# Designing a minibinder against L-dopachrome isomerase

The target is L-dopachrome isomerase from Rodentibacter genomosp. 2.

Target sequence: MAFISVKTTAPMTAEVETLLKKQIGQAMSLIGQSEAYLMLILEGNQSLYLRGEKQPAALINANIFGNPQHFGYTDFAQRLTQIMNEILNIPPQNSYIQFNDIQSWAVAGNLIE

Starting binder sequence: MRRPSKYVRFAELEVRLAGNDLEVVRDTYEALLLRANNDGFGYTEEEKRDIRELAEELRRRLQ

Here is the predicted structure of the unmutated complex.
């Protein structure tokens, strides 16, 4: 199970959203997860300042349940950065990813911890 | 650890909730195989056995 939030300065058109959803979903296998277990939020046109300047940038929060050894995180980070660059024109040095290991998760009212 | 991995417990719940959604069952089966066949996840041999048992159950549903 994963909750991924993408916040970016880039515009979020329907076409861009479709490409992002598709490619991020496909990338989930790199960390031993499935798109069926992904909740993805895409937020464009954000007032985002990096190093004190408003510039093209992306912040990704990846909340991952069930991968405490971080299998595939290096490859996943590289792939997500590539997606931000190719689809959103974000320079790789301006993409930041936070990985959070989730200890407890509730699904349909059922606690899993 | 003294109990099955959290991912196995999560996978069992998600498959139960999915009912007859074979896409979820197939995706779960493939994720379980990846985990069982890859030492990078840090599972013990006992945990890998539990993962493979669930994967086999799901494989039968996909026939």
């Amino acid at each position: 199970m994963a909750f991924i939030s993408v916040k970016t300065t880039a515009p979020m058109t329907a076409e861009v959203e479709t490409l992002l959803k598709k490619q991020i979903g496909q990338a989930m296998s790199l960390i031993g997860q499935s798109e069926a277990y992904l909740m993805l939020i895409l937020e464009g046109n954000q007032s985002l300042y990096l190093r004190g300047e408003k510039q093209p940038a992306a912040l990704i929060n990846a909340n991952i349940f069930g991968n405490p050894q971080h299998f595939g995180y290096t490859d996943f980070a590289q792939r997500l950065t590539q997606i931000m660059n190719e689809i959103l024109n974000i320079p790789p040095q301006n993409s930041y990813i936070q990985f959070n290991d989730i200890q407890s998760w509730a699904v349909a009212g059922n606690l899993i911890e | 650890m003294r109990r099955p991995s959290k991912y196995v417990r999560f996978a069992e719940l998600e498959v139960r909730l999915a009912g007859n959604d074979l896409e979820v069952v197939r995706d779960t089966y493939e994720a379980l195989l990846l985990r069982a066949n890859n030492d990078g996840f840090g599972y013990t041999e006992e945990e890998k056995r539990d993962i493979r048992e669930l994967a086999e159950e799901l494989r039968r549903r996909l026939q």

All structures and binding effects described here are computed predictions, and none has been measured.

## The binder's second helix and the loop beyond it

What does R35->H, in the binder's second helix, do to the starting design? It comes out behind in the prediction. Neither the arginine nor the histidine version settles into a reliable position on the target, so there are no contacts to explain the difference. The starting design remains the template, the best design so far, on which the next trial builds.

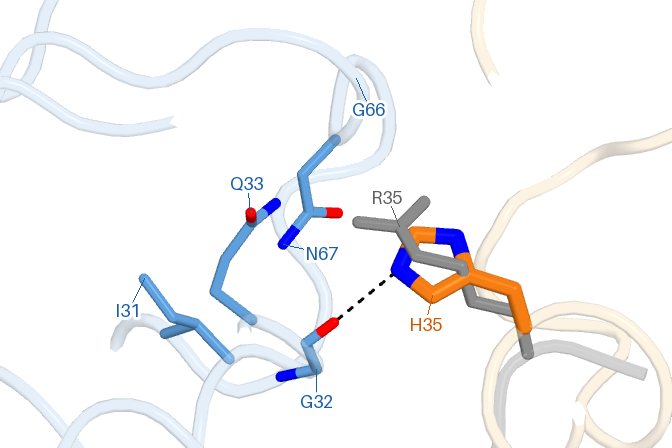
R35->H near target I31, G32, Q33, G66 and N67, with the old side chain gray, the new one orange and target residues blue. In every panel, a dashed line is a polar contact in that particular model; the discussion ignores those that don't recur across predictions.

How does Y43->I fare in the loop after that helix? The design ranks lower, and Y43 stays. Isoleucine gives up both an aromatic ring and a hydroxyl, but with the binder's placement uncertain before and after, neither loss can be blamed.

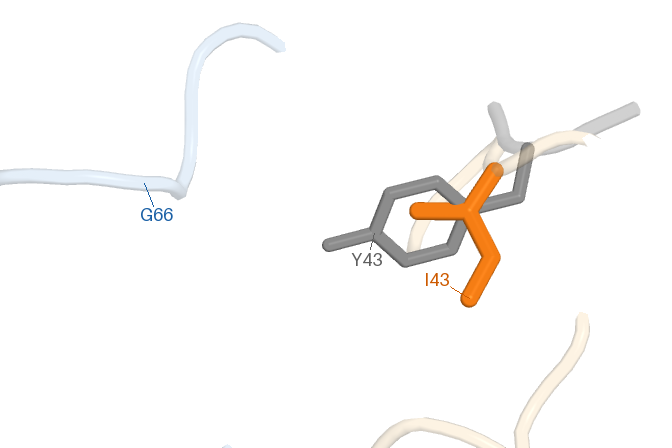
Y43->I beside target G66.

What about V24->Y, early in the second helix? The predicted effect is positive, and this design becomes the template. The binder now takes a defined position, with Y24 resting against target A36. A broad ring can cover a small, nonpolar side chain like alanine's, although that one contact may not explain why the whole binder settles.

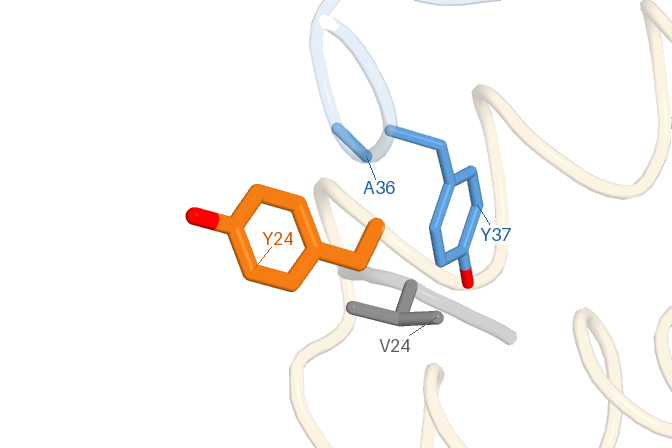
V24->Y with target A36 and Y37.

What happens with R35->T on this template? The mutation comes out behind and is dropped. Binder R35 lies against target G32 and hydrogen bonds to its backbone, whereas with threonine the model can no longer place the binder reliably. Glycine leaves its backbone accessible, and threonine is probably too short to reach it.

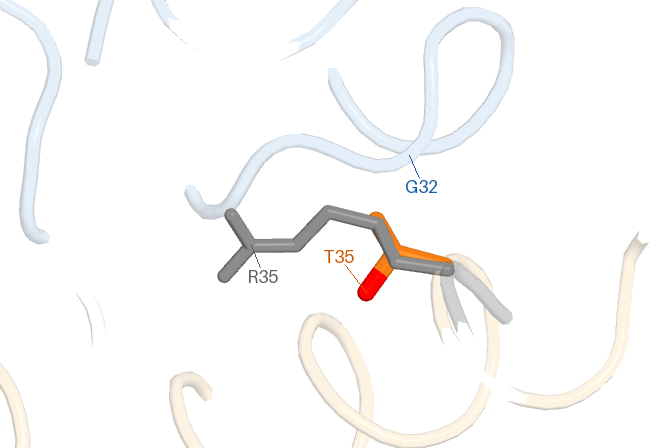
R35->T beside target G32.

How does the pair A18->E/D27->L, one mutation in each helix, compare? It ranks far lower, and neither mutation is kept. In the template, binder A18 makes a backbone hydrogen bond to target Y37, and binder D27 grazes target S34. The mutant has no dependable binding position. Glutamate might crowd a close approach, or leucine might suit a polar neighbor poorly, but the trial cannot separate the two.

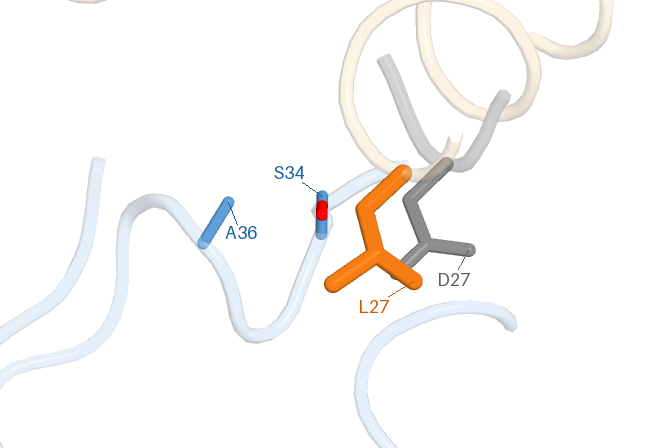
D27->L with target S34 and A36.

Does L34->I, a swap between isomers in the second helix, make a difference? It comes out ahead in the prediction and joins the template. Leucine touches target G32 and F71, while isoleucine keeps G32 and trades F71 for the helical residue S29. Isoleucine branches closer to the backbone, which may fit this patch more snugly.

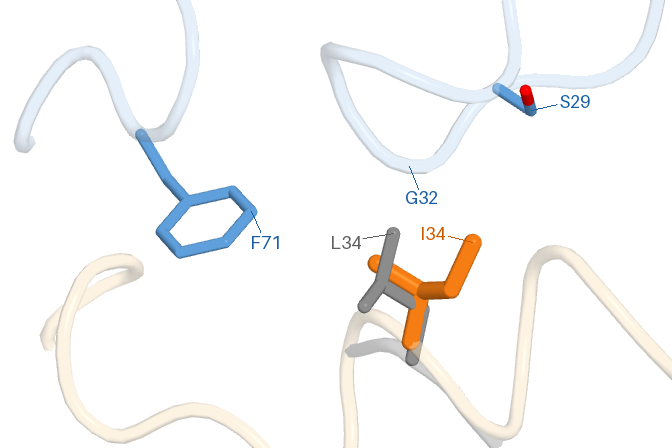
L34->I with target S29, G32 and F71.

What follows from F41->W in the binder's loop? The predicted effect is strongly negative, so F41 stays. Its ring sits among target I31, G32, N67 and F71, bridging two stretches of the target chain. With tryptophan, the binder's placement becomes uncertain. The likely reason is that a site shaped to take one ring has no room for two fused ones.

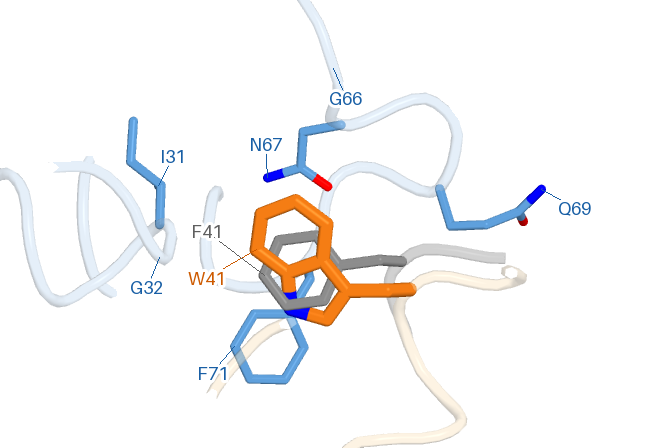
F41->W among target I31, G32, G66, N67, Q69 and F71.

And D27->S on its own? This design ranks higher and becomes the template. Where aspartate only brushes target S34, serine forms a hydrogen bond with it. Binder A31 also comes to rest on S34, and binder L13 on target N110. A small, neutral hydroxyl seems to let the helix sit closer while giving the target's serine a partner.

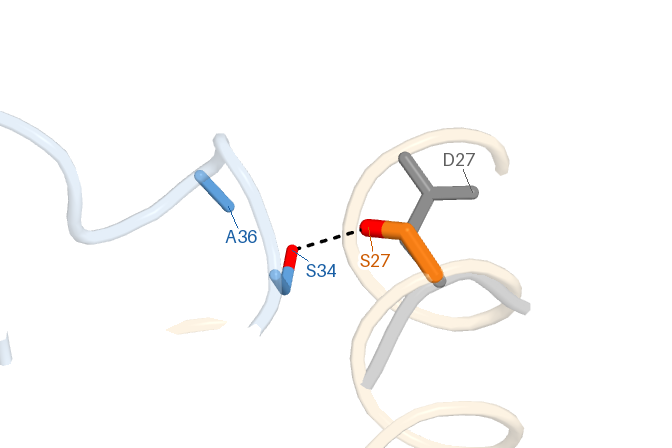
D27->S with target S34 and A36.

## The faces of the two helices

What does F10->A/T28->V do, with one mutation in each helix? The pair comes out ahead, and both are carried forward. Binder F10 touches target M1 and F65, and alanine keeps only F65. Binder T28 lies on target Y37 and hydrogen bonds to it, while valine gives up that bond, stays on Y37 and adds S34. Binder L17 also gains target A108.

Less bulk at position 10 may let the first helix settle, or a nonpolar side chain at 28 may suit the tyrosine ring. Neither mutation can take the credit alone.

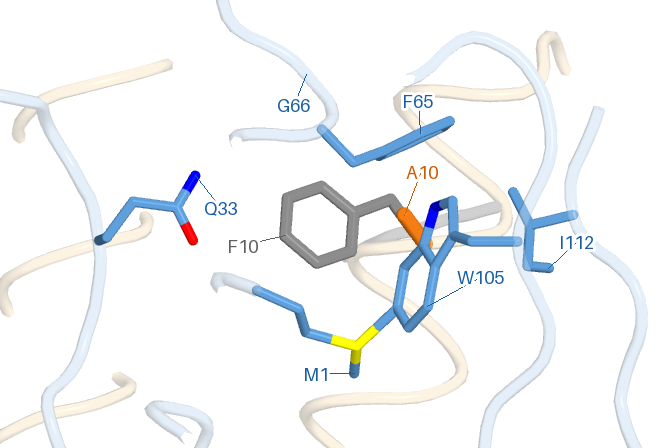
F10->A with target M1, Q33, F65, G66, W105 and I112.

How does A10->L/Y24->A fare, enlarging one side chain and shrinking another? The design ranks lower, and the template stands. Binder L10 reaches target M1 and I112 as well as F65, but A24 only skims target A36. Three contacts vanish elsewhere: binder L13 with target M1, L17 with A108, and V28 with S34. Leucine may prop the first helix away, or alanine may leave too little against A36. Either way, extra contacts at one position do not guarantee a better design.

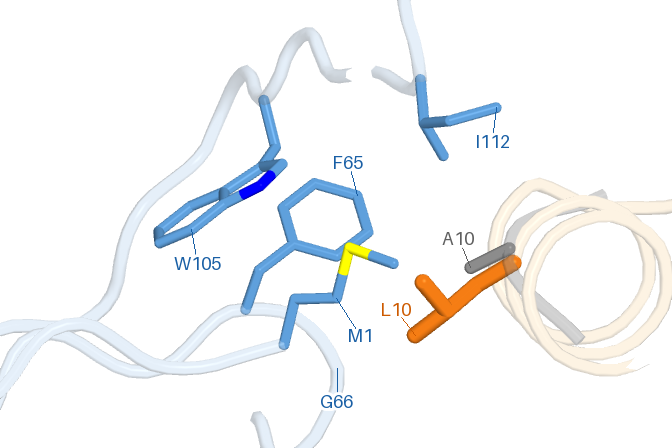
A10->L with target M1, F65, G66, W105 and I112.

What if I34->L restores the original residue? The predicted effect is negative, and isoleucine stays. Leucine returns to target F71 but leaves S29 and G32, and the neighboring binder R35 no longer lies against G32. Isoleucine has now beaten leucine in two backgrounds, which suggests that holding the helix against S29 and G32 matters more than reaching F71 from here.

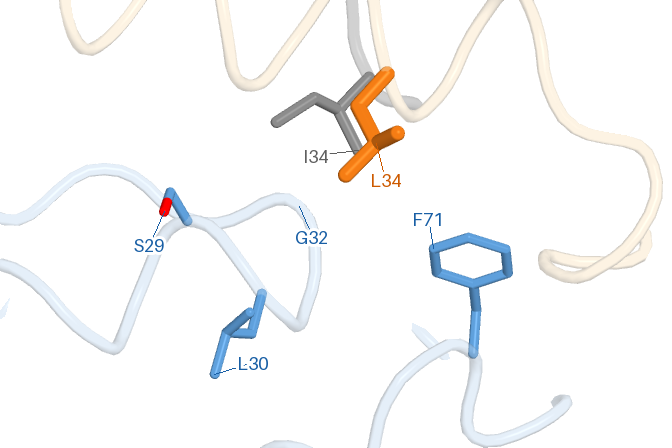
I34->L with target S29, L30, G32 and F71.

And Y24->V, another return to the starting residue? The ranking is essentially unchanged, so the template keeps tyrosine. Valine also rests on target A36, although binder V28 loses its contact with target S34. The earlier advantage of tyrosine evidently depends on context. With the other mutations in place, a smaller nonpolar side chain appears to be enough.

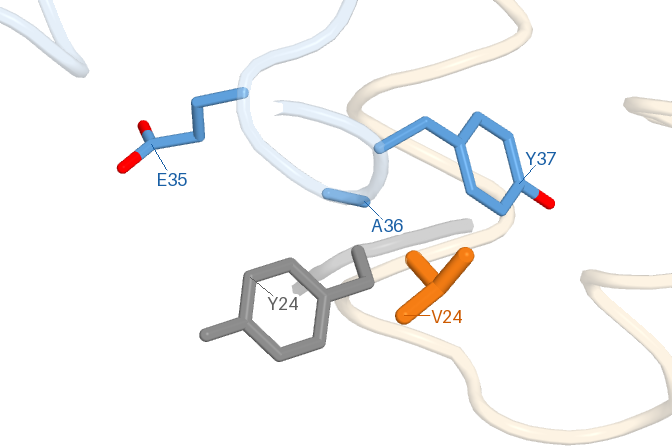
Y24->V with target E35, A36 and Y37.

## The ends of the helices and the adjoining loop

How does R35->H fare on the present template? It comes out far behind in the prediction and is discarded. Arginine lies along target G32 and hydrogen bonds to its backbone, while the histidine design has no reliable placement. Histidine can form hydrogen bonds too, but it is shorter, stiffer and mostly uncharged, so it probably cannot present a donor at the same spot.

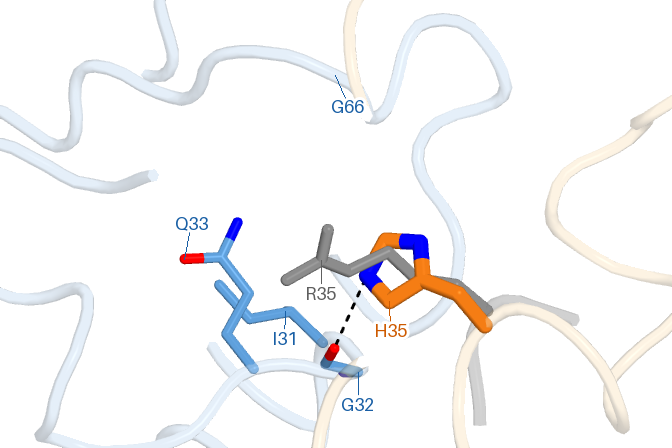
R35->H with target I31, G32, Q33 and G66.

Does R9->K, which keeps the positive charge in the first helix, change anything? The two designs rank about level, and R9 is retained. Arginine hydrogen bonds to the backbone of E113, the target's last residue. Lysine makes no lasting contact, and binder L17 loses target A108. These contacts seem to contribute little, the first perhaps because a bond to an exposed chain end competes with water.

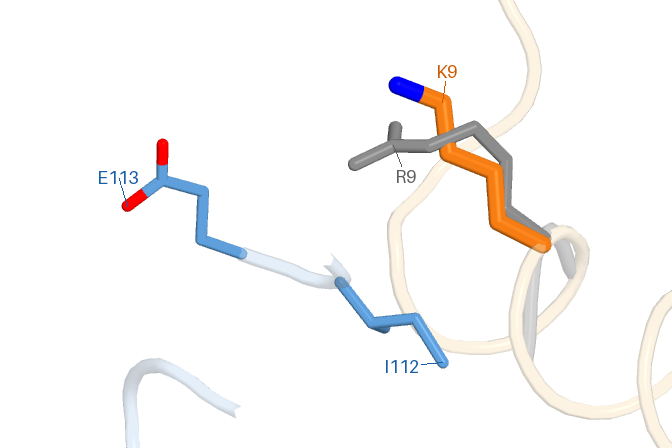
R9->K with target I112 and E113.

What does G40->P do in the binder's loop? The design ranks lower, so glycine stays. G40 only brushes target Q69 and F71, whereas proline sits against F71, and binder I34 gains that ring as well. However, binder F41 loses target I31 and G32, and binder R35 stops lying against G32. Proline restricts the backbone and may pull the loop toward F71 at the expense of more valuable contacts.

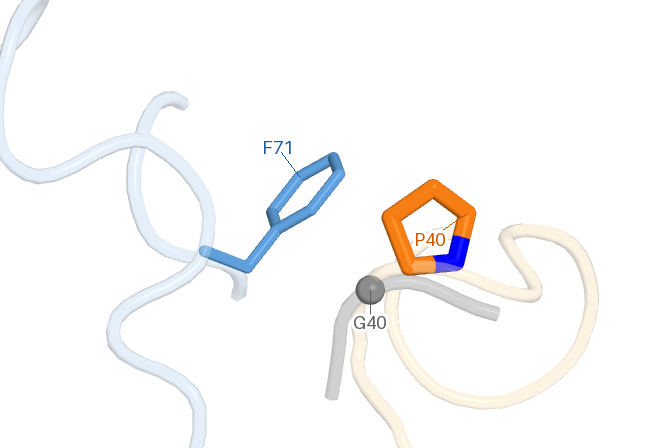
G40->P beside target F71.

What about R35->N, which puts an amide in the second helix? The predicted effect is strongly negative, and arginine is kept. Its hydrogen bond and close contact with target G32 give way to a design that the model cannot place with confidence. Asparagine, threonine and histidine are all polar, yet all are shorter than arginine and lack its stable positive charge. Reach, charge or both appear to matter.

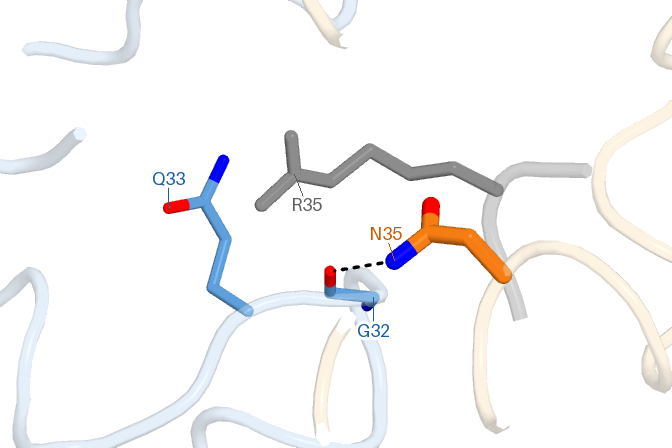
R35->N with target G32 and Q33.

How does Y24->R compare? It ranks far lower, and tyrosine stays. Y24 covers target A36, but with arginine the binder has no dependable position. Target E35 is nearby, yet the opposite charge brings no predicted benefit. Since tyrosine and valine both serve here, the spot probably prefers nonpolar surface to a flexible, charged side chain.

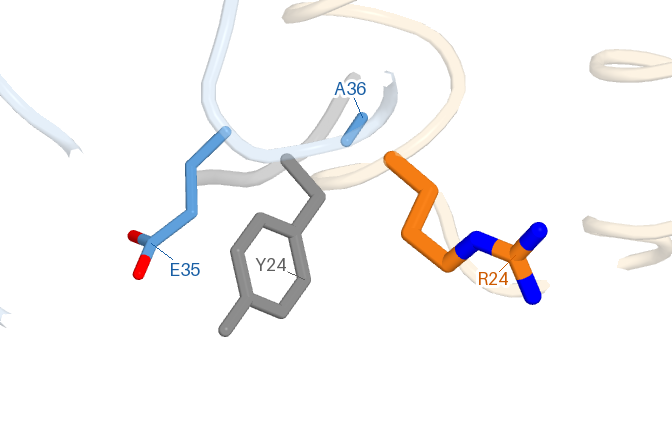
Y24->R with target E35 and A36.

## The whole interface

The best design overall is the template formed in the ninth trial, carrying F10->A/V24->Y/D27->S/T28->V/L34->I. It ranks far higher than the starting design, and its interface is predicted with confidence.

Final binder sequence: MRRPSKYVRAAELEVRLAGNDLEYVRSVYEALLIRANNDGFGYTEEEKRDIRELAEELRRRLQ

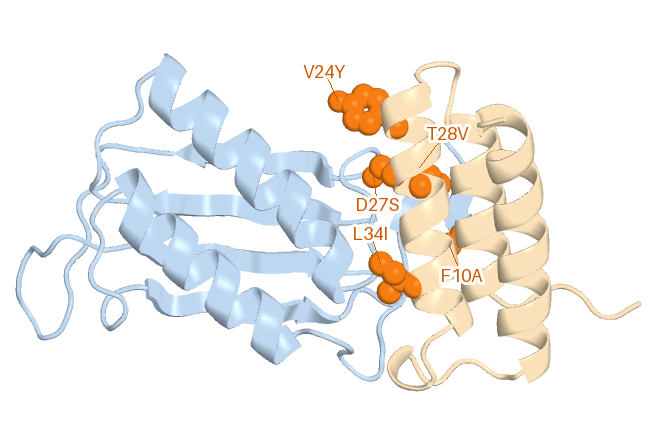
The final complex, with the target pale blue, the binder pale orange and side chains that differ from the start as orange spheres.

The predictions favor a binder that holds closely to the target from S29 to Y37. Around target G32, they favor isoleucine at binder position 34, arginine at 35 to reach the backbone, and phenylalanine at 41, with a flexible glycine before it. Further along, they favor a small hydroxyl at 27 for target S34, and tyrosine or valine at 24 for target A36. Alanine at 10 against target F65 and valine at 28 against target Y37 are favored as a pair.

In the modelled complex, binder L13 and L17 add nonpolar contact with the target's V107 to I112 stretch. The backbones of binder E14 and A18 bond to target Y37, and binder Y43 bonds to the backbone of target G66, though the trials do not isolate what these contacts are worth. Binder position 9 tolerates either arginine or lysine.

The predictions argue against shorter polar residues at binder position 35, tryptophan at 41, proline at 40 and arginine at 24. They also disfavor gaining contact with target F71 at the cost of the fit around G32.